The target, a YCII-related domain-containing protein from Cytophagales: MKNLLILLSFFLIGTACAQSPYTFVFLNKKPDADQLPKEEISKIMEGHMANIERLAKEGKLVAAGPFQGGGGIFILKTSNVEEAKTWLSTDPGIKAKRWDVELYLYKPRQGSVCAVSEPYEMVEYSFVRFDAVVSKFTASTYPQIIRKHDEYLKKLANTGNVVTEGIFGDHDGGILIMKGEVQRDIFETDPGVQEGLLELEIKKLYIAKGSFCEK

The starting binder, a 72-residue minibinder: MTKDEELQALLRPFVPTVKRWAEEDRPDDESDEELAERIYDAVLDGLGLFYAAAATGHDPADVRDRALALLR

This is the structural model for those sequences.
């Protein structure tokens, strides 16, 4: 009975559901997004910018940047994906369905997420996404292979070029951000990629230096 | 430096970066007119995320107009 009360106290501490302090947002530009009159697109984007300014001033939007090829990312300061959806629901660009929006609970492991202030220095990073192929997961192999993938990422950190890395959800993929050019072939020996549990996507990201608390 | 000069300094690397990205991604069969259209659209689309990253506090319409003026 006394151990049950300790478990309840631990459960209340565990309900600080801040296992993931952020929601990571992909804004994936739709192929038909630009099939509106240019004046209409311009007004939608004005409203999009105004909504983002509000979210940033309220401390809700912490980091953002566009990708090469279109779209980009937001990082929102909430551990609640439904709250994040509510914050985004007033965005005219999202209302106009300019993007396919993906939201994930995000936990940084190396580095962190920081709000940057003036003066800004913009940088171009390599953004690597590990997209989890859930249909290939098994209880017997997934934890082992993902552990080997994590060891691979620690080896990459020894190069000195890792800006940040972190995981989505209960380790259902994640991201890696690096300085310089990153070629797909450096991941040919990553066990998560080799076993087909993680699919690899690499893009250029333009973002304010320091967004990942880096120097 | 004026507020105007500060915004210009932020846009000066942004617009050429987006333009270069569009050119690097150019398919073999894209015409020059199609490329110019795609660059215009890419600048508008990227401004929201650039604004969130570095341009908050500047008038969004002024940010847009100056970015587009850099395309000429």
């Amino acid at each position: 009975m006394k151990n049950l009360l300790i478990l309840l106290s631990f459960f209340l501490i565990g309900t600080a559901c801040a296992q993931s302090p952020y929601t990571f947002v992909f804004l994936n530009k739709k192929p038909d997004a630009d099939q509106l009159p240019k004046e209409e697109i311009s007004k939608i984007m004005e409203g999009h910018m105004a909504n983002i300014e509000r979210l940033a001033k309220e401390g809700k939007l912490v980091a953002a940047g566009p990708f090469q090829g279109g779209g980009g990312i937001f990082i929102l300061k909430t551990s609640n994906v439904e709250e994040a959806k509510t914050w985004l629901s007033t965005d005219p660009g999202i209302k106009a369905k300019r993007w396919d929006v993906e939201l994930y609970l995000y936990k940084p492991r190396q580095g962190s997420v920081c709000a940057v202030s003036e003066p800004y220095e913009m940088v171009e990073y390599s953004f690597v996404r590990f997209d989890a192929v859930v249909s290939k997961f098994t209880a017997s192999t997934y934890p082992q292979i993902i552990r080997k993938h994590d060891e691979y990422l620690k080896k990459l950190a020894n190069t000195g070029n890792v800006v940040t890395e972190g995981i989505f959800g209960d380790h259902d993929g994640g991201i890696l951000i690096m300085k310089g050019e990153v070629q797909r072939d450096i991941f040919e020996t990553d066990p998560g990629v080799q076993e087909g549990l993680l699919e690899l996507e690499i893009k250029k990201l333009y973002i304010a230096k320091g967004s990942f608390c880096e120097k | 430096m004026t507020k105007d000069e500060e915004l210009q300094a932020l846009l000066r690397p942004f617009v050429p970066t987006v333009k270069r990205w569009a050119e690097e991604d150019r398919p073999d069969d894209e015409s020059d007119e199609e490329l110019a259209e795609r660059i215009y659209d890419a600048v508008l689309d990227g401004l929201g995320l650039f604004y969130a990253a570095a341009a908050t506090g500047h008038d969004p319409a002024d940010v847009r107009d100056r970015a587009l003026a850099l395309l000429r």

Where does the binder sit? It lies across a mixed surface of the target. One part is helical, with target residues K38, I41, M45, M49, I52 and E53. Another is a strand-and-loop region made of P66, F67, Q68, the glycines G70 to G72, and F74. Nearby are target residues E124, K204 and Y206. Binder helix 1 covers the Y206 and F67 side, helix 2 runs over the glycines and the target's helices, and the start of helix 3 reaches M49 and E46.

How are the effects known? They come from computed structures and computed interface quality; nothing here has been measured in an experiment.

### Candidate 1: positions 14 and 53

What happens when F14V + A53V trims an aromatic on helix 1 and enlarges a small residue on helix 2? Computed binding goes down by a large margin, and the starting design stays in place. Binder F14 packs on target Y206, and V14 hardly reaches it. V53 does gain packing on target A64 and A208, plus a backbone H-bond to Y120, but binder F50 also loses its packing on Y206. Valine is smaller than phenylalanine and not aromatic, which may be why the Y206 contact fades. The two edits came together, so neither can be blamed alone.

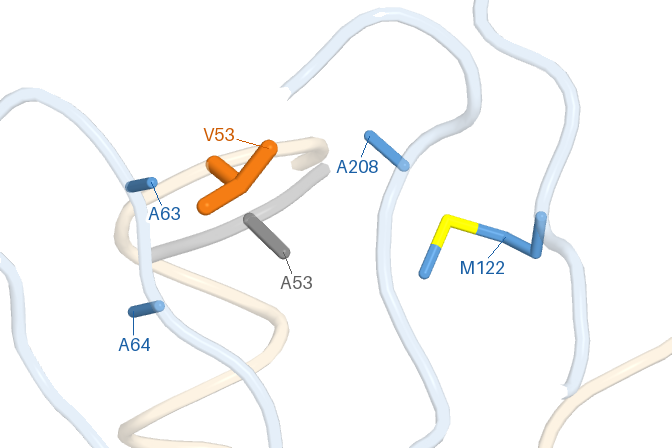
A53V, with the old side chain in gray, the new one in orange and target residues A63, A64, M122 and A208 in blue. Here and below, any dashes link polar atoms that lie close in one sampled model; the text goes by what most predictions agree on, which may be fewer bonds.

### Candidate 2: positions 46 and 53

Does G46I + A53L, which puts two larger greasy side chains on helix 2, fill space usefully? It is predicted to diminish binding greatly, so the starting design is kept. Binder G46 lies near target P66, and A53 lies near A64, Y120, M122 and A208, all in light contact. The model gives no dependable placement for the edited binder, so there are no new contacts to read. One possible reason is that the added bulk does not fit where the old residues sat close to the target.

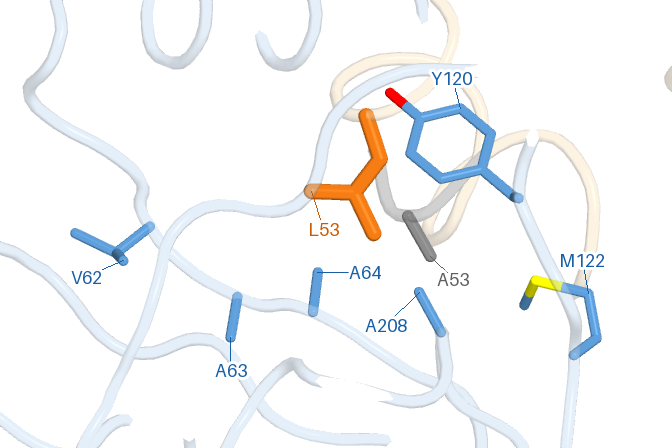
A53L beside target residues V62, A63, A64, Y120, M122 and A208.

### Candidate 3: positions 44 and 50

Can helix 2 take L44K + F50I, a charge in place of leucine and a branched aliphatic in place of an aromatic? A large predicted loss follows, and the starting design remains the reference. Binder F50 packs on target M122 and Y206, while I50 holds no steady contact. K44 only grazes S42, where L44 had lightly touched I41 and M45. The whole binder also shifts, and L49 loses its packing on G72. Losing the aromatic ring at 50 may loosen this region, though K44 could contribute as well.

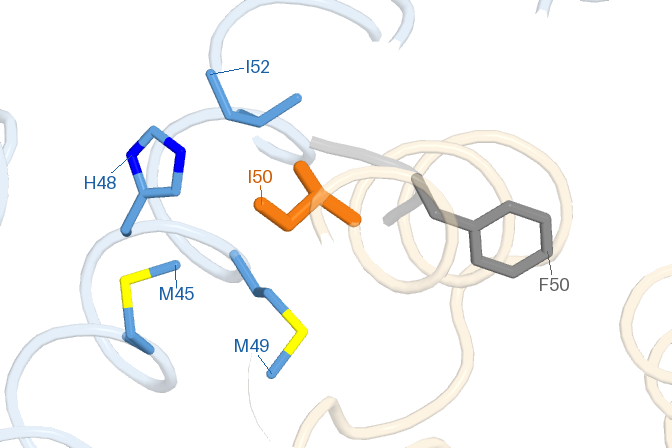
F50I, with the old binder laid onto the new pose, near target residues M45, H48, M49 and I52.

### Candidate 4: positions 25 and 47

What if D25S + L47I swaps an acid for a small polar residue and reshapes a leucine? Computed binding drops sharply, and nothing is carried forward. Binder D25 makes an H-bond to target Q68 and packs on it; L47 touches M49 only lightly. The edited binder has no reliable modelled position, so the contacts cannot explain the drop or divide it between the edits.

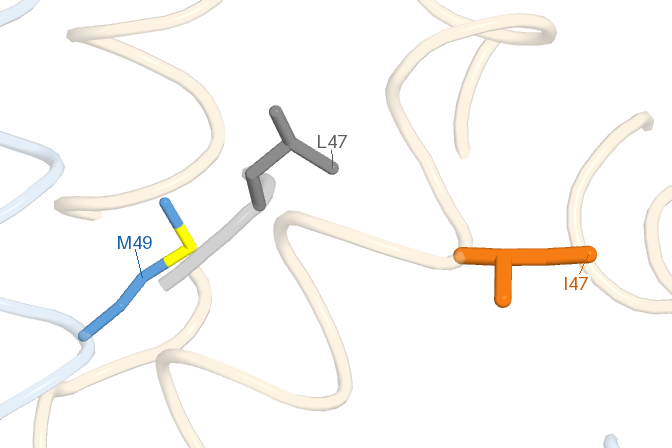
L47I, with the variant laid onto the earlier design's pose, near target residue M49.

### Candidate 5: positions 14 and 45

How does the interface respond to F14G + D45T, which removes one side chain and neutralizes another? The predicted loss is again large, and the starting design stands. Binder D45 has a salt bridge with target R98, H-bonds to W99 and to the backbone of G71, and packing on K29. T45 keeps none of these and packs on M45 instead. G14 makes a backbone H-bond to Y206 but has no side chain to pack there. Threonine carries no charge, so it cannot replace the salt bridge; the share owed to each edit stays unknown.

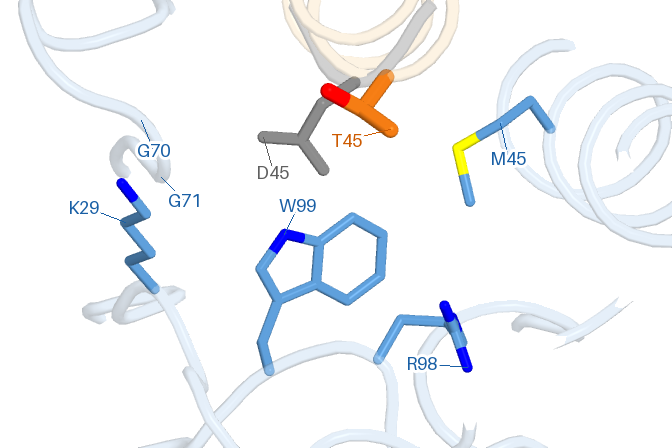
D45T among target residues K29, M45, G70, G71, R98 and W99.

### Candidate 6: positions 41 and 51

Would Y51R, placed near an acidic target residue, work alongside D41H? The pair is predicted to weaken binding severely, so neither edit is kept. Binder Y51 packs on target M49 and E53 and H-bonds to E53. D41 forms a salt bridge with K38, although it also sits near the like-charged D34. No trustworthy pose emerges for the edited binder. Opposite charges at 51 and E53 might have been expected to help, and the contacts do not show why the result is so poor.

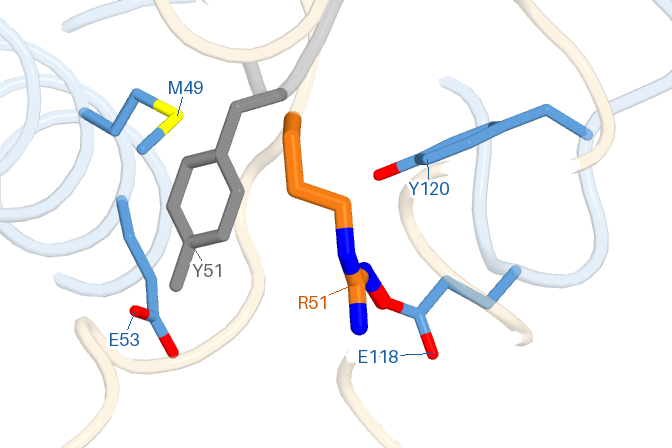
Y51R near target residues M49, E53, E118 and Y120.

### Candidate 7: positions 46 and 49

What does G46S + L49F do, adding a small polar side chain and turning a leucine into an aromatic? It is predicted to boost binding clearly, and both edits carry forward. Binder L49 packs on target G65, P66, G72 and F74. F49 keeps all four and adds L27, G71, I73 and W99, while S46 now packs on P66. The larger, flat ring probably covers more of this glycine-rich, nonpolar surface. The gain belongs to the pair, since neither edit was tried alone.

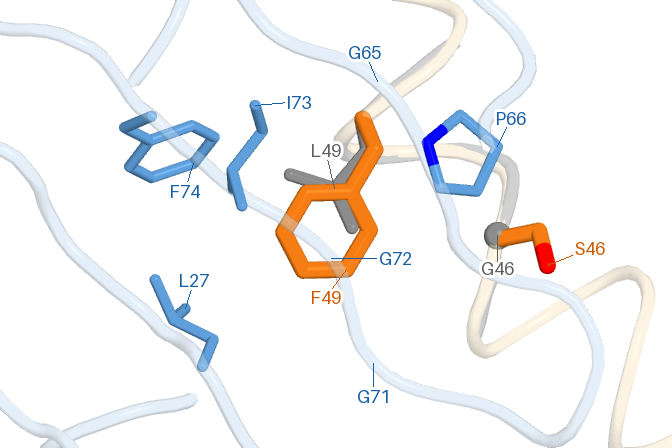
L49F and G46S over target residues L27, G65, P66, G71, G72, I73 and F74.

### Candidate 8: positions 20 and 21

Can two histidines stand in for an arginine and a tryptophan, as R20H + W21H? Computed binding falls steeply, leaving the best design so far unchanged. Binder W21 is a broad anchor: it packs on target P66, F67, Q68, E124, K204, L205 and Y206, and H-bonds to E124. R20 adds a salt bridge with E124. The edited binder has no confident placement. Histidine is smaller than tryptophan and usually less charged than arginine, so it may well be a poor substitute for either.

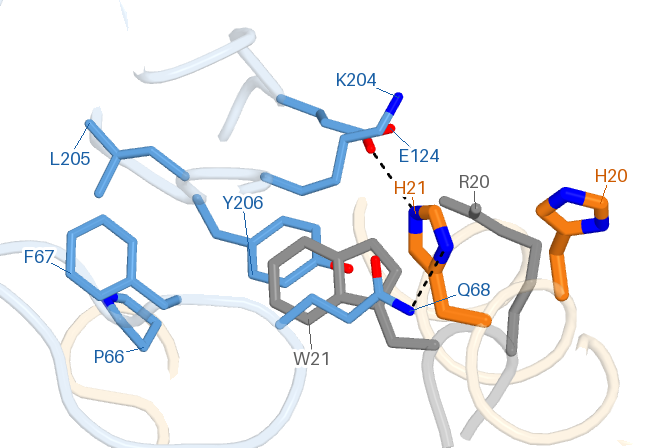
W21H and R20H near target residues P66, F67, Q68, E124, K204, L205 and Y206.

### Candidate 9: positions 51 and 60

Is an acid tolerated facing the target's helix, in Y51E + P60S? There is a predicted loss, plain but not among the largest, and the edits are dropped. Binder Y51 packs on target M49, I52 and E53 and H-bonds to E53. E51 keeps only M49 and brings a like charge close to E53. S60 still packs on M49 but no longer on A50. Repulsion between the two glutamates is a likely contributor, though P60S may share in the loss.

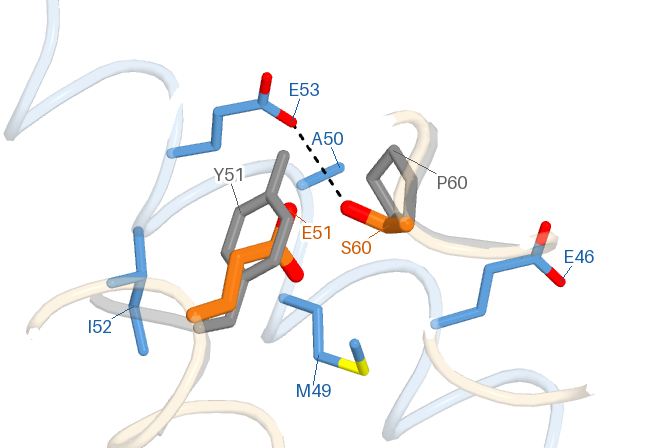
P60S and Y51E near target residues E46, M49, A50, I52 and E53.

### Candidate 10: positions 21 and 60

Suppose the tryptophan leaves helix 1 and another arrives on helix 3, as W21V + P60W: does the binder hold? The modelled effect is a large loss, and the best design so far is retained. The pose shifts, and neither V21 nor W60 keeps a steady contact with the target. The salt bridge from binder R20 to target E124 goes too, as do the H-bonds from E24 and D25 to Q68. Valine is far smaller than tryptophan and cannot cover the same area, but the bulky W60 may also play a part.

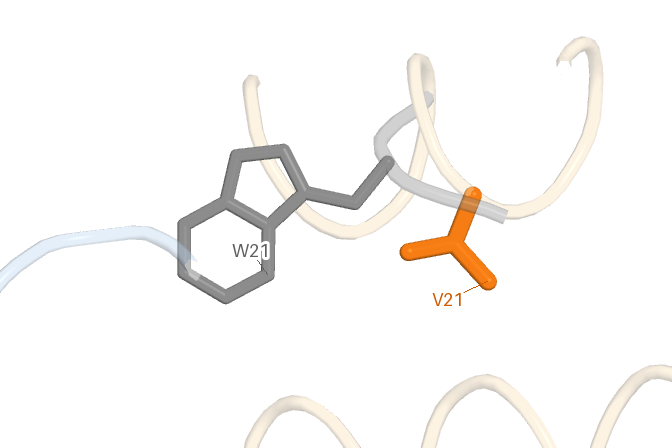
W21V, with the old binder laid onto the new pose; no target residue is close enough to be drawn.

### Candidate 11: positions 3 and 13

What comes of K3R + P13G, one basic residue for another and a proline for a glycine, both on helix 1? Predicted binding improves plainly, and both edits join the best design so far. Binder K3 has no steady partner, whereas R3 forms a salt bridge with target E118. G13 only brushes Y206, as P13 did, but the neighboring F14 gains a backbone H-bond to Y206. The new pairing of opposite charges at E118 is a plausible reason, though the edits were not tested apart.

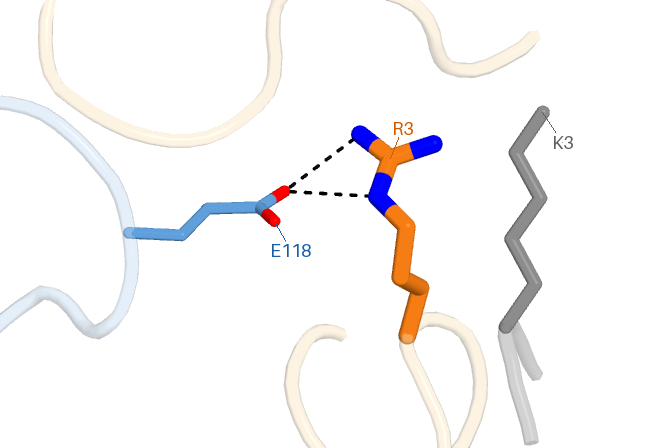
K3R beside target residue E118.

### Candidate 12: positions 37 and 47

Do two conservative edits on helix 2, E37D + L47M, change anything? Computed binding stays about level, so the best design so far is not replaced. Binder D37 keeps the salt bridge with target K38 but loses some packing on it, and M47 packs on M49 just as L47 did. Keeping the negative charge at 37 and a nonpolar side chain at 47 probably accounts for the small effect.

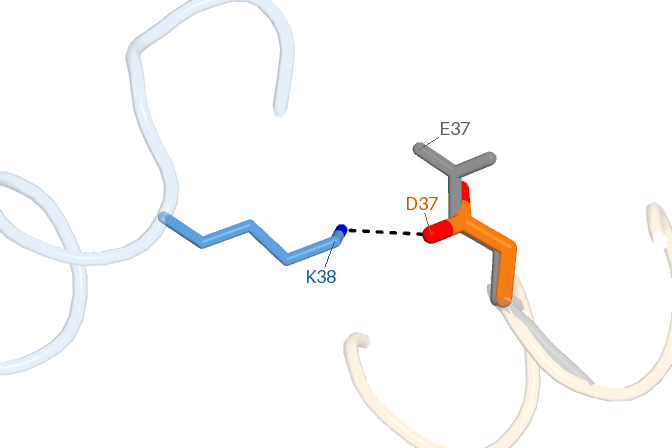
E37D beside target residue K38.

### Candidate 13: positions 25 and 52

If D25S returns with a different partner, A52V, what follows? Binding is predicted to weaken plainly, and the pair is set aside. Binder V52 packs on target I52, L61 and A64, where A52 reached only I52. On helix 1, however, S25 has no steady contact, D25's H-bond to Q68 is gone, and E24 loses its own H-bond to Q68. The extra nonpolar contact evidently does not make up for the losses elsewhere, which may include the missing acid at 25.

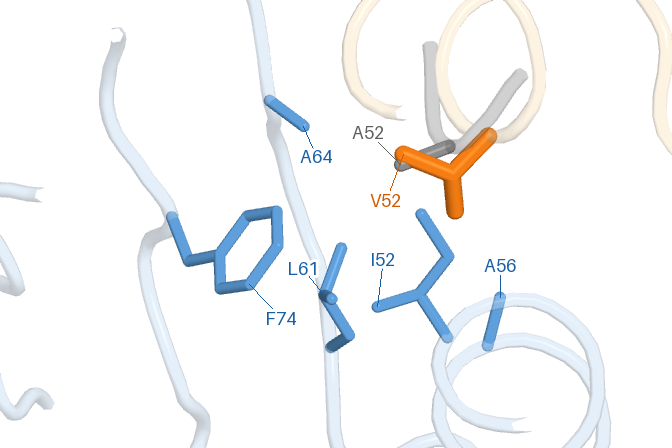
A52V near target residues I52, A56, L61, A64 and F74.

### Candidate 14: positions 6 and 49

What does E6L + F49L reveal, with a leucine replacing an acid and another returning at 49? The prediction is a clear loss, and the best design so far holds. Binder E6 H-bonds to the backbone of target Y120 and packs on P119, despite sitting near the like-charged E118; L6 packs only on E118. L49 loses F49's contacts with I73 and W99. Leucine cannot make the side-chain H-bond of a glutamate, and it lacks the ring of phenylalanine, so either edit could be costly.

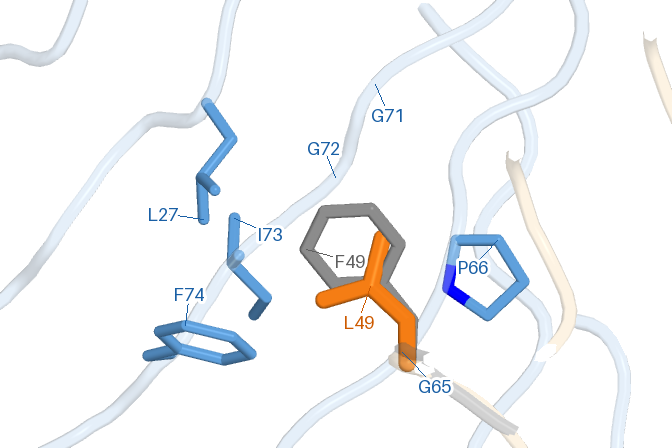
F49L over target residues L27, G65, P66, G71, G72, I73 and F74.

### Candidate 15: positions 50 and 51

Can flexible methionines replace two neighboring aromatics, as F50M + Y51M? Computed binding goes down, by a plain amount, and the edits are not kept. M51 still packs on target M49 but loses I52, E53 and the H-bond to E53. M50 barely meets M122 and no longer touches P66. Binder D45 also gives up its H-bonds to G71 and W99 while gaining a salt bridge with K29. Methionine has no hydroxyl to replace tyrosine's, which may explain part of the loss.

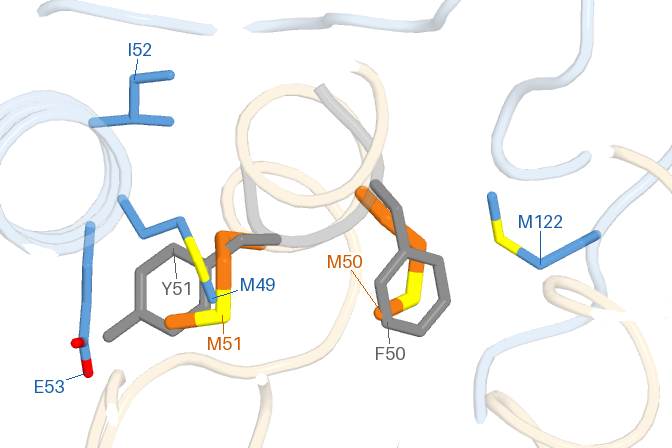
Y51M and F50M near target residues M49, I52, E53 and M122.

### Which design stands at the end?

The best overall is the starting binder with G46S, L49F, K3R and P13G, predicted to bind far better than the start: MTRDEELQALLRGFVPTVKRWAEEDRPDDESDEELAERIYDAVLDSLGFFYAAAATGHDPADVRDRALALLR

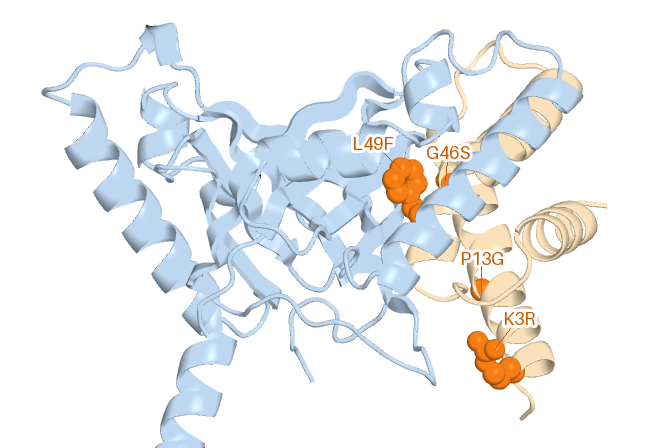
The whole final complex, with the target in pale blue, the binder in pale orange and the side chains that differ from the start as orange spheres.

### What does this target want from a binder?

Which positions carry the interface? The predictions favor a large aromatic at 21, spread over target F67, K204 and Y206, and another at 49, over P66 and the glycines. They also favor keeping F14 against Y206 and Y51 against M49 and E53; every replacement tried at these two positions came with a loss, always beside a second edit.

Where does charge help? An acid at 45 suits target R98, W99 and the backbone of G71, and an acid at 37 suits K38. A basic residue at 3 can pair with E118, and R20 pairs with E124. D25 appears useful beside Q68, since both candidates with serine there lost ground.

What is best avoided? The predictions speak against an acid at 51, facing E53, and against shrinking W21. Larger residues at 53 fared badly twice, and isoleucine at 46 did too, where serine was accepted. Because the edits came in pairs, these remain leanings rather than isolated effects.